Side-chain changes in a nanobody designed against an Asp23/Gls24 family protein

The target was the Asp23/Gls24 family envelope stress response protein from Candidatus Hakubella thermalkaliphila: MISIKNEYGEIRISEEAIADIASCTAMQCYGVVGLAGRTFPKGIPDFLKKSLKKGVLVSQREDDSYDLDLYVVIEYGTRLAEVARNLCEQVRYQVESMTGARVGHVEVHVQRLKMDK

The starting nanobody, numbered sequentially along its chain, was: EVQLAESGGGLVEPGGSLRLSCAASGRTSDIVYMGWGRQAPGKQRELVATITRRGITKYVDSVKGRFTISRDNAKNTVYLQMNSLKPEDTAVYYCNAFYWAGATSFAQSWGQGTQVTVSS

Predicted structure:
């Protein structure tokens, strides 16, 4: 949970909100066709399920910065390195600007979607 | 799929220590986290410690300060250092891996289990 205080009041931002922003940002990036997290095995801990069903694992470090892991599916034929770089940059930017959170590491885990017929 | 092999269980006196090891093989690059669960006689299996790929750990309150999970990424191996063992820690300990199985799906694997017995 992040608290933002200023002269007008206090805003509190959850890890769930960070995951939502990261997920929405990723879905708007070129080449991204989806995120993981629709199907889970039985017995998954709730804290993992809440985060991973958005395709994003949010992990808070001891220094209160956040690491983000995104599990994305990209369209076949796109340039993997460019998609991943742009995704990391956009996610970091949007999360930091919208929440004020310090983002530590952003890692993108990728699977390619075969060309649809 | 991810396959897991654990070792290191045994019989130990209260206050003693044990170190469990778990080696992962197969699609290890798809692992989201690894962890350790335990199942005492007559009880449900409970996950007691987890570690992410970057080493971020979580523990249940009953083992905090006594158990330490760690990993060796080069060997795809996780360890559970169990100190100050109590009789209530007696259980079969299972290695757990959570991994990205496909575009929409996560899955898990469990090892065969290793017995830890804490008694006088």
């Amino acid at each position: 949970m992040i608290s933002i205080k200023n002269e007008y009041g206090e805003i509190r931002i959850s890890e769930e909100a960070i995951a939502d922003i990261a997920s929405c940002t990723a879905m708007q990036c070129y080449g991204v066709v989806g995120l993981a997290g629709r199907t889970f095995p039985k017995g998954i801990p709730d804290f993992l399920k809440k985060s991973l069903k958005k395709g994003v694992l949010v992990s808070q470090r001891e220094d209160d910065s956040y690491d983000l892991d995104l599990y994305v599916v990209i369209e076949y034929g796109t340039r993997l390195a460019e998609v991943a770089r742009n995704l990391c940059e956009q996610v970091r930017y949007q999360v930091e600007s919208m929440t004020g959170a310090r983002v530590g590491h952003v890692e993108v885990h990728v699977q390619r979607l075969k060309m649809d017929k | 799929e991810v396959q897991l092999a654990e070792s290191g269980g045994g019989l130990v006196e209260p206050g003693g220590s044990l170190r469990l090891s778990c080696a992962a093989s197969g699609r290890t690059s798809d692992i989201v986290y690894m962890g350790w669960g335990r199942q005492a006689p007559g009880k449900q299996r409970e996950l007691v410690a987890t570690i992410t790929r970057r080493g971020i750990t979580k523990y249940v309150d009953s083992v905090k300060g006594r158990f330490t999970i760690s990993r060796d990424n080069a060997k795809n191996t996780v360890y559970l250092q169990m100190n100050s063992l109590k009789p209530e820690d007696t259980a079969v300990y299972y290695c757990n891996a959570f991994y990205w199985a496909g575009a929409t799906s996560f899955a898990q694997s469990w090892g065969q289990g290793t017995q830890v017995t804490v008694s006088s």

Every structure and every effect on binding described here was predicted by computation, and none was measured.

Candidate 1. The CDR3 change S105G was disfavored by the calculation. The serine had only grazed target T39, and the glycine grazed target Q111 instead. Next door, binder T104 lost its backbone hydrogen bonds to target G37 and R38. Glycine's extra flexibility may have loosened this stretch of backbone pairing. The starting design remained the template, the best design so far.

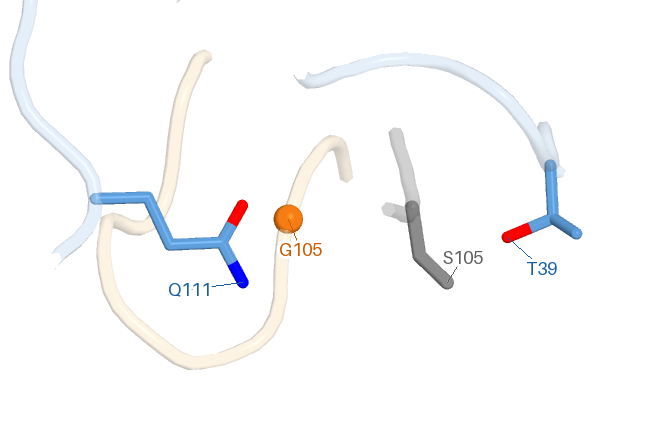
S105G beside target T39 and Q111, with the old side chain in gray, the new one in orange and target residues in blue. These views use one predicted model apiece and draw its polar contacts as dashes; some don't hold up in repeat predictions, and the text doesn't count them.

Candidate 2. W100L and A103I, both in CDR3, together left the score about level. The tryptophan had lain against target A36, Y71, V72 and H109 through Q111, whereas leucine reached only Q111. Binder position 103 gave up its backbone hydrogen bond to target Q111 for a few glancing contacts. The contacts did not explain why these losses cost so little. Neither change was kept.

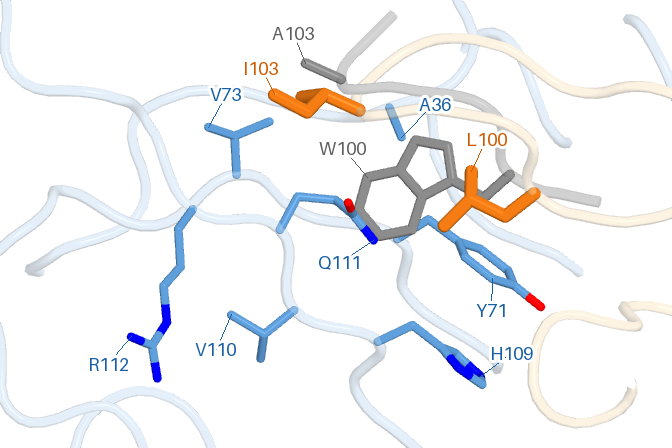
W100L and A103I near target A36, Y71, V73 and H109 through R112.

Candidate 3. The CDR3 pair F106I and Q108P was strongly favored by the calculation. Isoleucine retained the backbone hydrogen bond to target T39 and the packing on F40 and L52, exchanging target A36, G37 and Y71 for P41. Proline stayed against target P41 but lost glutamine's hydrogen bond to the K42 backbone. A compact hydrophobic side chain and a stiffer loop may have suited this surface, though their effects were not separated. This became the template.

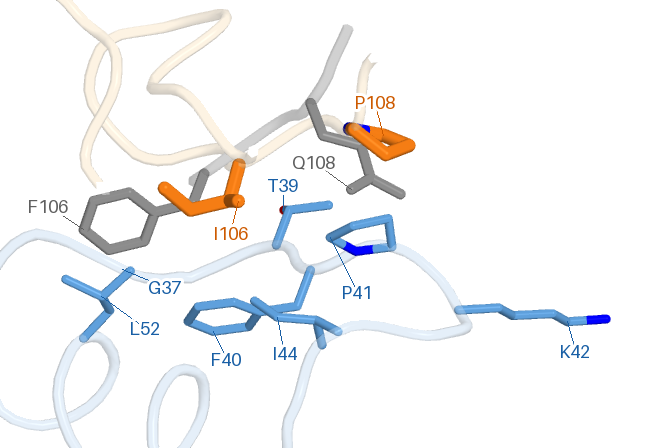
F106I and Q108P with target G37, T39 through K42, I44 and L52.

Candidate 4. Combining T52D in CDR2 with G102S in CDR3 made no clear difference to the score. Aspartate turned a faint contact with target S59 into a hydrogen bond, while binder position 102 still only brushed target Q111. A surface hydrogen bond competes with water, which may explain the lack of gain. The template stood.

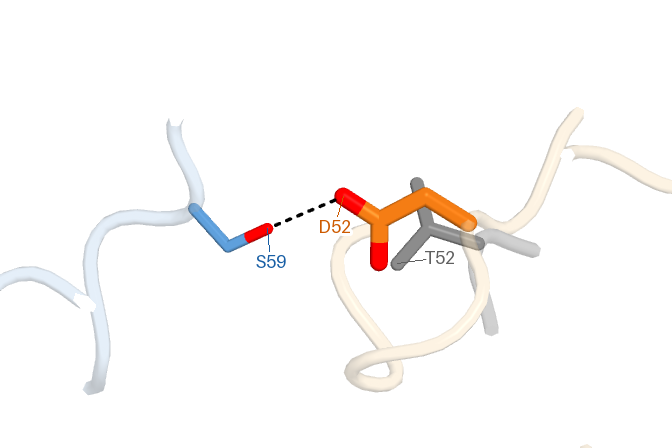
T52D next to target S59.

Candidate 5. With W100R and A103I in CDR3, the design was far inferior by the score and was dropped. In the template, W100 had rested on target A36, G37, Y71 and Q111, and A103 had contacted target Q111 and R112. The candidate could not be placed reliably, so its contacts were unknown. A positive charge on this largely uncharged patch was a plausible liability, but the isoleucine could also have contributed.

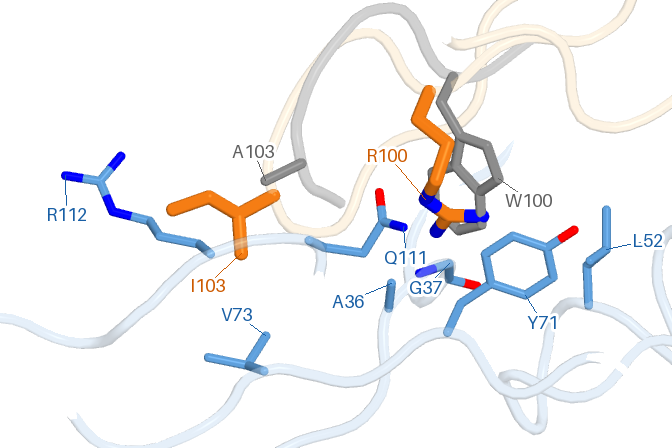
W100R and A103I with target A36, G37, Y71, Q111 and R112.

Candidate 6. The calculation disfavored R54T in CDR2 paired with P108V in CDR3. Arginine had formed salt bridges with target D69 and E107 and packed against D67 and H105, whereas the short, neutral threonine reached only target S59. Valine kept proline's contact with target P41. Either the missing charge or a less rigid CDR3 could have been responsible, and both changes were discarded.

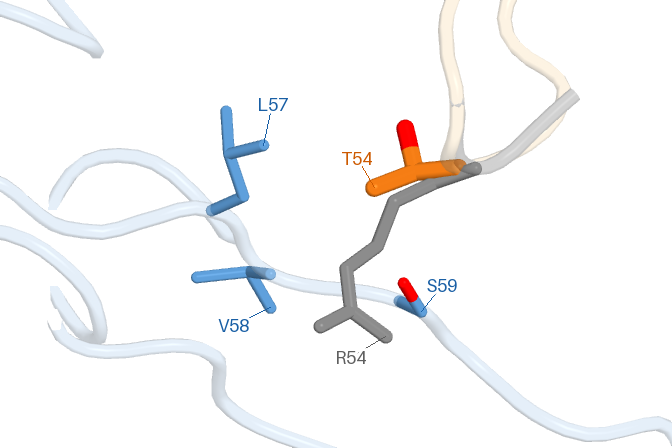
R54T near target L57, V58 and S59, with the old binder laid onto the new pose.

Candidate 7. W100L on its own was strongly disfavored and was not kept. Leucine held on to target Y71 but lost A36, G37 and Q111, and binder A103 lost its hydrogen bond to target Q111. The broad tryptophan ring apparently spanned a surface that leucine could not. The same change had been tolerated in candidate 2, so its cost seemed to depend on the surrounding CDR3 sequence.

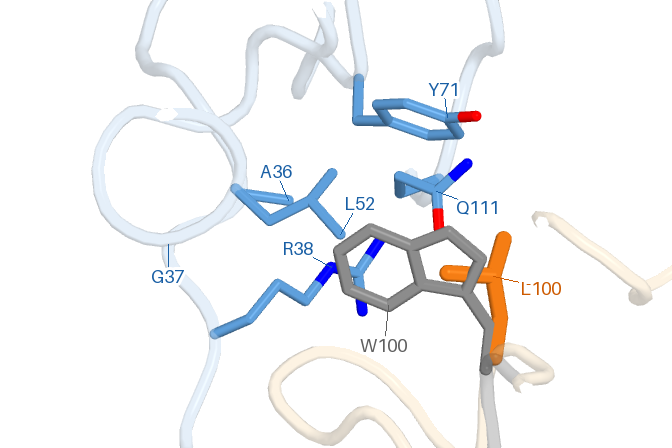
W100L among target A36, G37, R38, L52, Y71 and Q111.

Candidate 8. R54G together with P108Q scored about the same as the template, which was retained. Glycine gave up the salt bridges to target D69 and E107 and barely reached S59, while glutamine still lay on target P41. Neither R54 nor P108 was therefore indispensable in this binder, and lost salt bridges alone were an incomplete explanation for candidate 6.

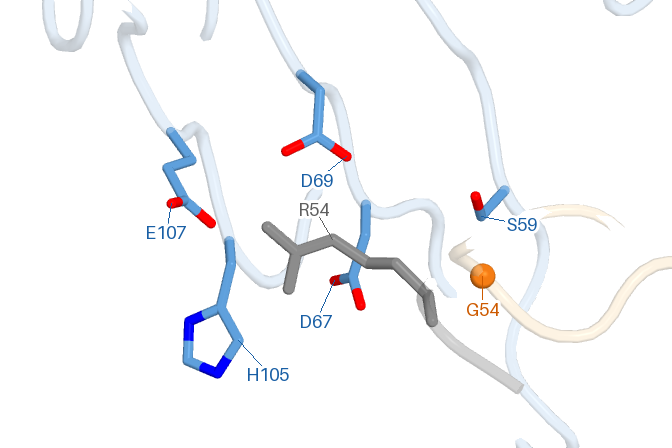
R54G with target S59, D67, D69, H105 and E107.

Candidate 9. The calculation was indifferent to S105E in CDR3. Glutamate packed against target T39 as serine had, and its charge found no partner. Taken with candidate 1, this suggested that the position tolerated different polar side chains better than having none. Serine stayed.

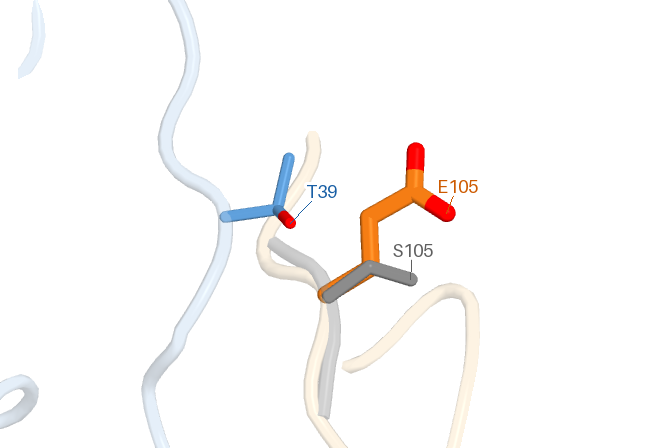
S105E beside target T39.

Candidate 10. Y33L in CDR1 was superior by the score and gave a new template. Tyrosine had touched target P45, F47 and L48, and leucine touched only F47. Elsewhere, binder W100 gained target L52 and binder I106 gained target I44, although binder R53 lost its salt bridges. The smaller side chain may have let CDR3 settle more closely onto the hydrophobic surface.

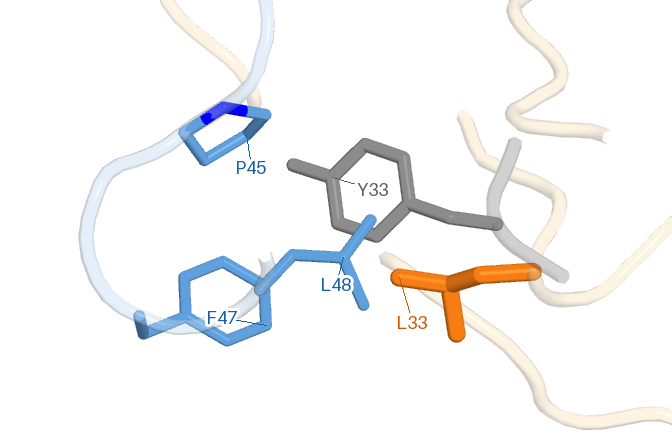
Y33L facing target P45, F47 and L48.

Candidate 11. I56L in CDR2 and F98W in CDR3 were jointly favored by the calculation, and both were carried forward. Binder position 56 withdrew from target S59, R61 and D67, merely skimming V58. Tryptophan kept phenylalanine's contacts with target I44, P45 and L48 and added P41 and G43, while binder L33 gained target P45 and L48. Wider coverage of this nonpolar loop was a plausible cause, though neither change was tested alone.

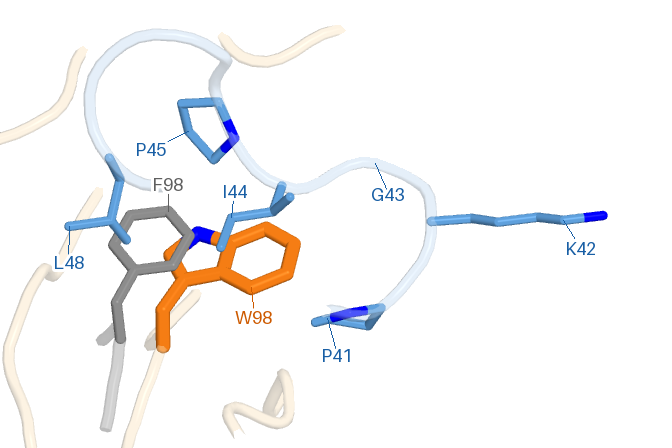
F98W against target residues P41 through P45 and L48.

Candidate 12. A107S in CDR3 had no appreciable effect on the score and was not adopted. Both alanine and serine made only marginal contact with target P41, so the added hydroxyl apparently had little to act on.

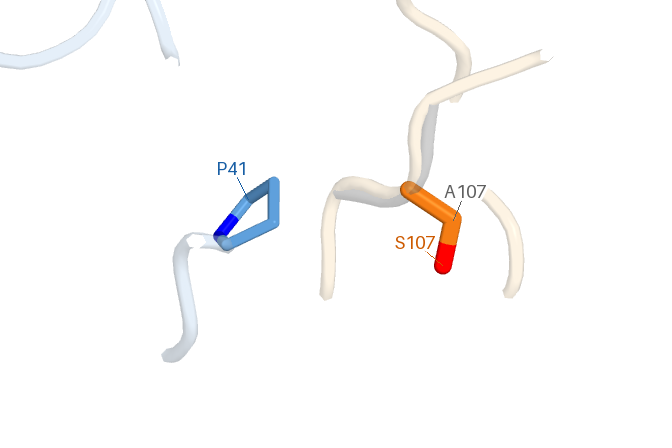
A107S near target P41.

Candidate 13. Restoring phenylalanine in CDR3 with I106F proved inferior by the score. The ring kept isoleucine's contacts with target F40, P41, I44 and L52 and added L48, but binder residues 104 and 106 both lost backbone hydrogen bonds to target T39. In this template, the extra bulk seemed to disturb the backbone pairing. Isoleucine was retained, and the result supported a role for it in candidate 3.

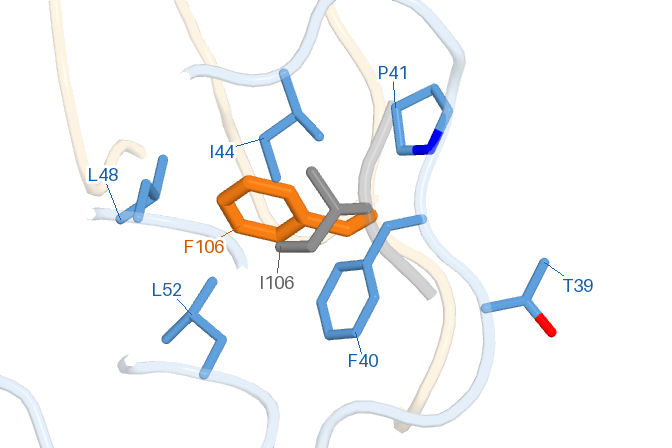
I106F among target T39, F40, P41, I44, L48 and L52.

Candidate 14. The double CDR3 change W98L and W100Q was strongly disfavored. Leucine kept only target L48 from the broad patch under W98. Glutamine touched target A36 and hydrogen-bonded to Q111, but lost G37, L52 and Y71. The binder shifted, and its L33 left target P45 and F47. Removing both large rings probably took away too much packing for a hydrogen bond to replace. The template was unchanged.

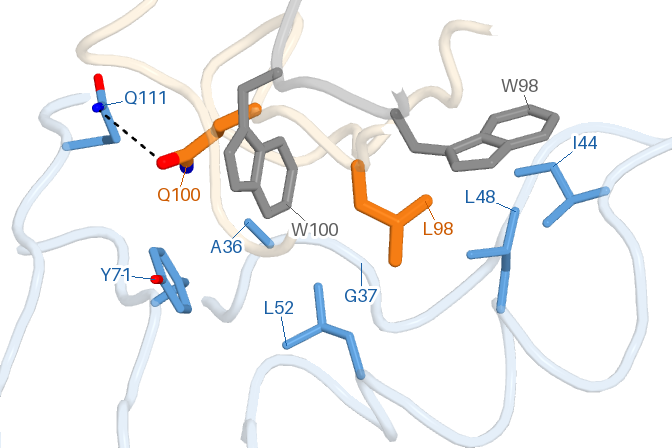
W98L and W100Q with target A36, G37, I44, L48, L52, Y71 and Q111.

Candidate 15. R54S with K58R, both in CDR2, was inferior by the score and was set aside. Serine hydrogen-bonded to target S59 but lost the salt bridges to D69 and E107. At binder position 58, arginine lay on target F47 as lysine had. Position 54 showed the larger difference in contacts, but the neutral result of candidate 8 left the cause uncertain.

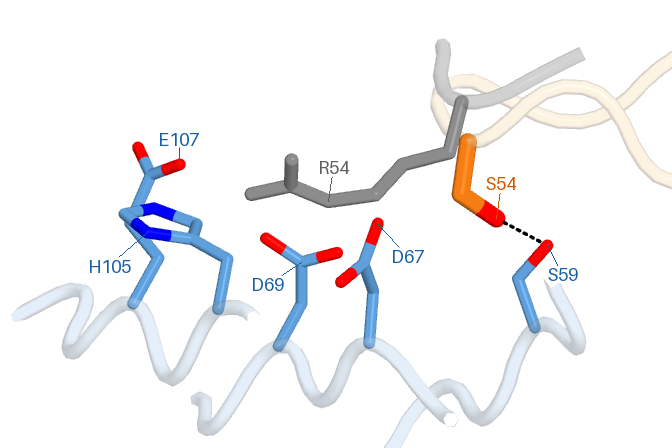
R54S with target S59, D67, D69, H105 and E107.

Candidate 16. T52Q in CDR2 and T104L in CDR3 were neither favored nor disfavored as a pair, and neither was kept. Glutamine, like threonine, stayed at the fringe of target F47 and S59. Leucine added packing on target R112 and preserved the hydrogen bonds to R38 and T39. Those bonds came from the backbone, which probably explained why a different side chain was acceptable.

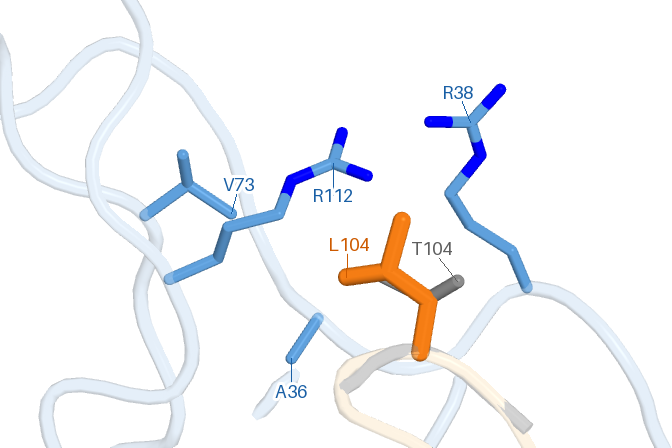
T104L near target A36, R38, V73 and R112.

Candidate 17. The calculation disfavored L33I in CDR1, so leucine remained. Isoleucine still met target F47 and L48 but lost P45. Binder V32 also lost target L48, and the binder's framework residue L47 lost target P45. Because the two side chains are isomers, shape was the likely cause, with branching closer to the backbone fitting less well.

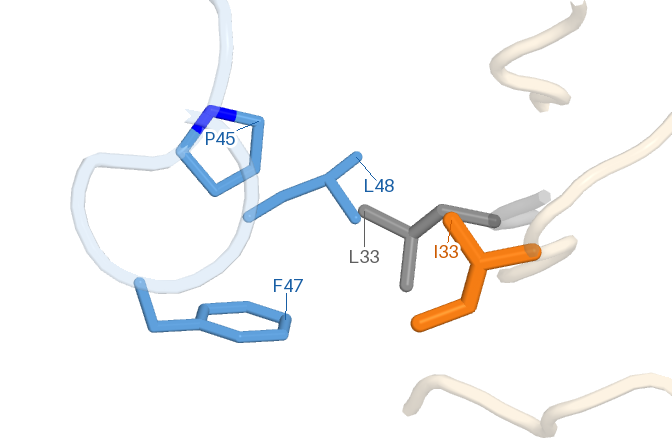
L33I facing target P45, F47 and L48.

Candidate 18. T52L in CDR2 left the score essentially unchanged and was not adopted. Leucine packed on target L57, where threonine had only skirted target F47 and S59. Acidic, polar and hydrophobic replacements had now all appeared here in neutral candidates, suggesting that the position contributed little.

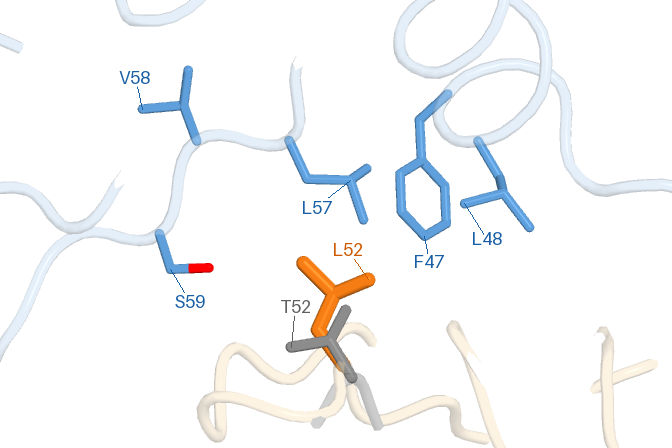
T52L near target F47, L48, L57, V58 and S59.

Candidate 19. V32I in CDR1 combined with W98D in CDR3 was far inferior by the score and was rejected. Aspartate made no stable contact where tryptophan had covered target P41, G43, I44, P45 and L48. Isoleucine traded target L48 and Y71 for L52, and the binder shifted. A small charged group was probably a poor match for the nonpolar patch, although V32I may have shared the blame.

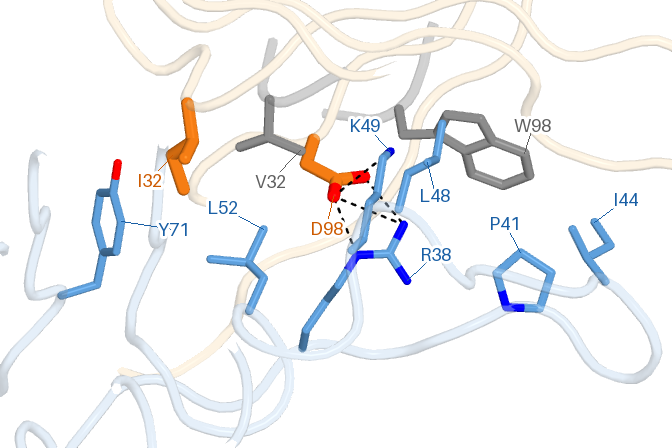
W98D and V32I with target P41, I44, L48, L52 and Y71.

The best design overall was candidate 11, which carried Y33L, I56L, F98W, F106I and Q108P. It was far superior to the start by the score, and its interface was predicted with confidence.

Its sequence was: EVQLAESGGGLVEPGGSLRLSCAASGRTSDIVLMGWGRQAPGKQRELVATITRRGLTKYVDSVKGRFTISRDNAKNTVYLQMNSLKPEDTAVYYCNAWYWAGATSIAPSWGQGTQVTVSS

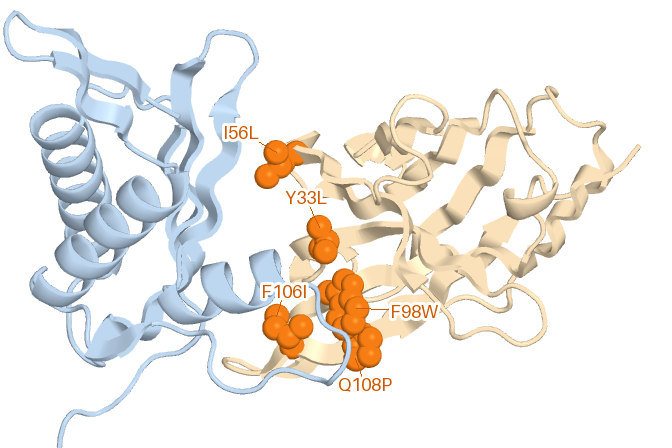
The final complex, with the target in pale blue, the binder in pale orange and side chains that differ from the start as orange spheres.

For this target, the predictions favored covering the hydrophobic surface from P41 to L52 and the neighboring patch around A36, Y71 and Q111. Tryptophans at binder positions 98 and 100 did this, and once I106 and P108 were in place, every candidate with a smaller or charged replacement for either tryptophan was strongly disfavored. Moderately sized hydrophobic residues suited the positions nearby: leucine rather than tyrosine or isoleucine at binder 33, and isoleucine rather than phenylalanine at 106.

The predictions also favored preserving the backbone hydrogen bonds from binder 104 and 106 to target R38 and T39, and avoiding glycine at 105. Binder R53 and R54 complemented the target's acidic D69 and E107, although the evidence for needing R54 was mixed, as it was for P108. Binder positions 52, 102 and 107 lay at the margins, where the changes tried brought no predicted gain in binding.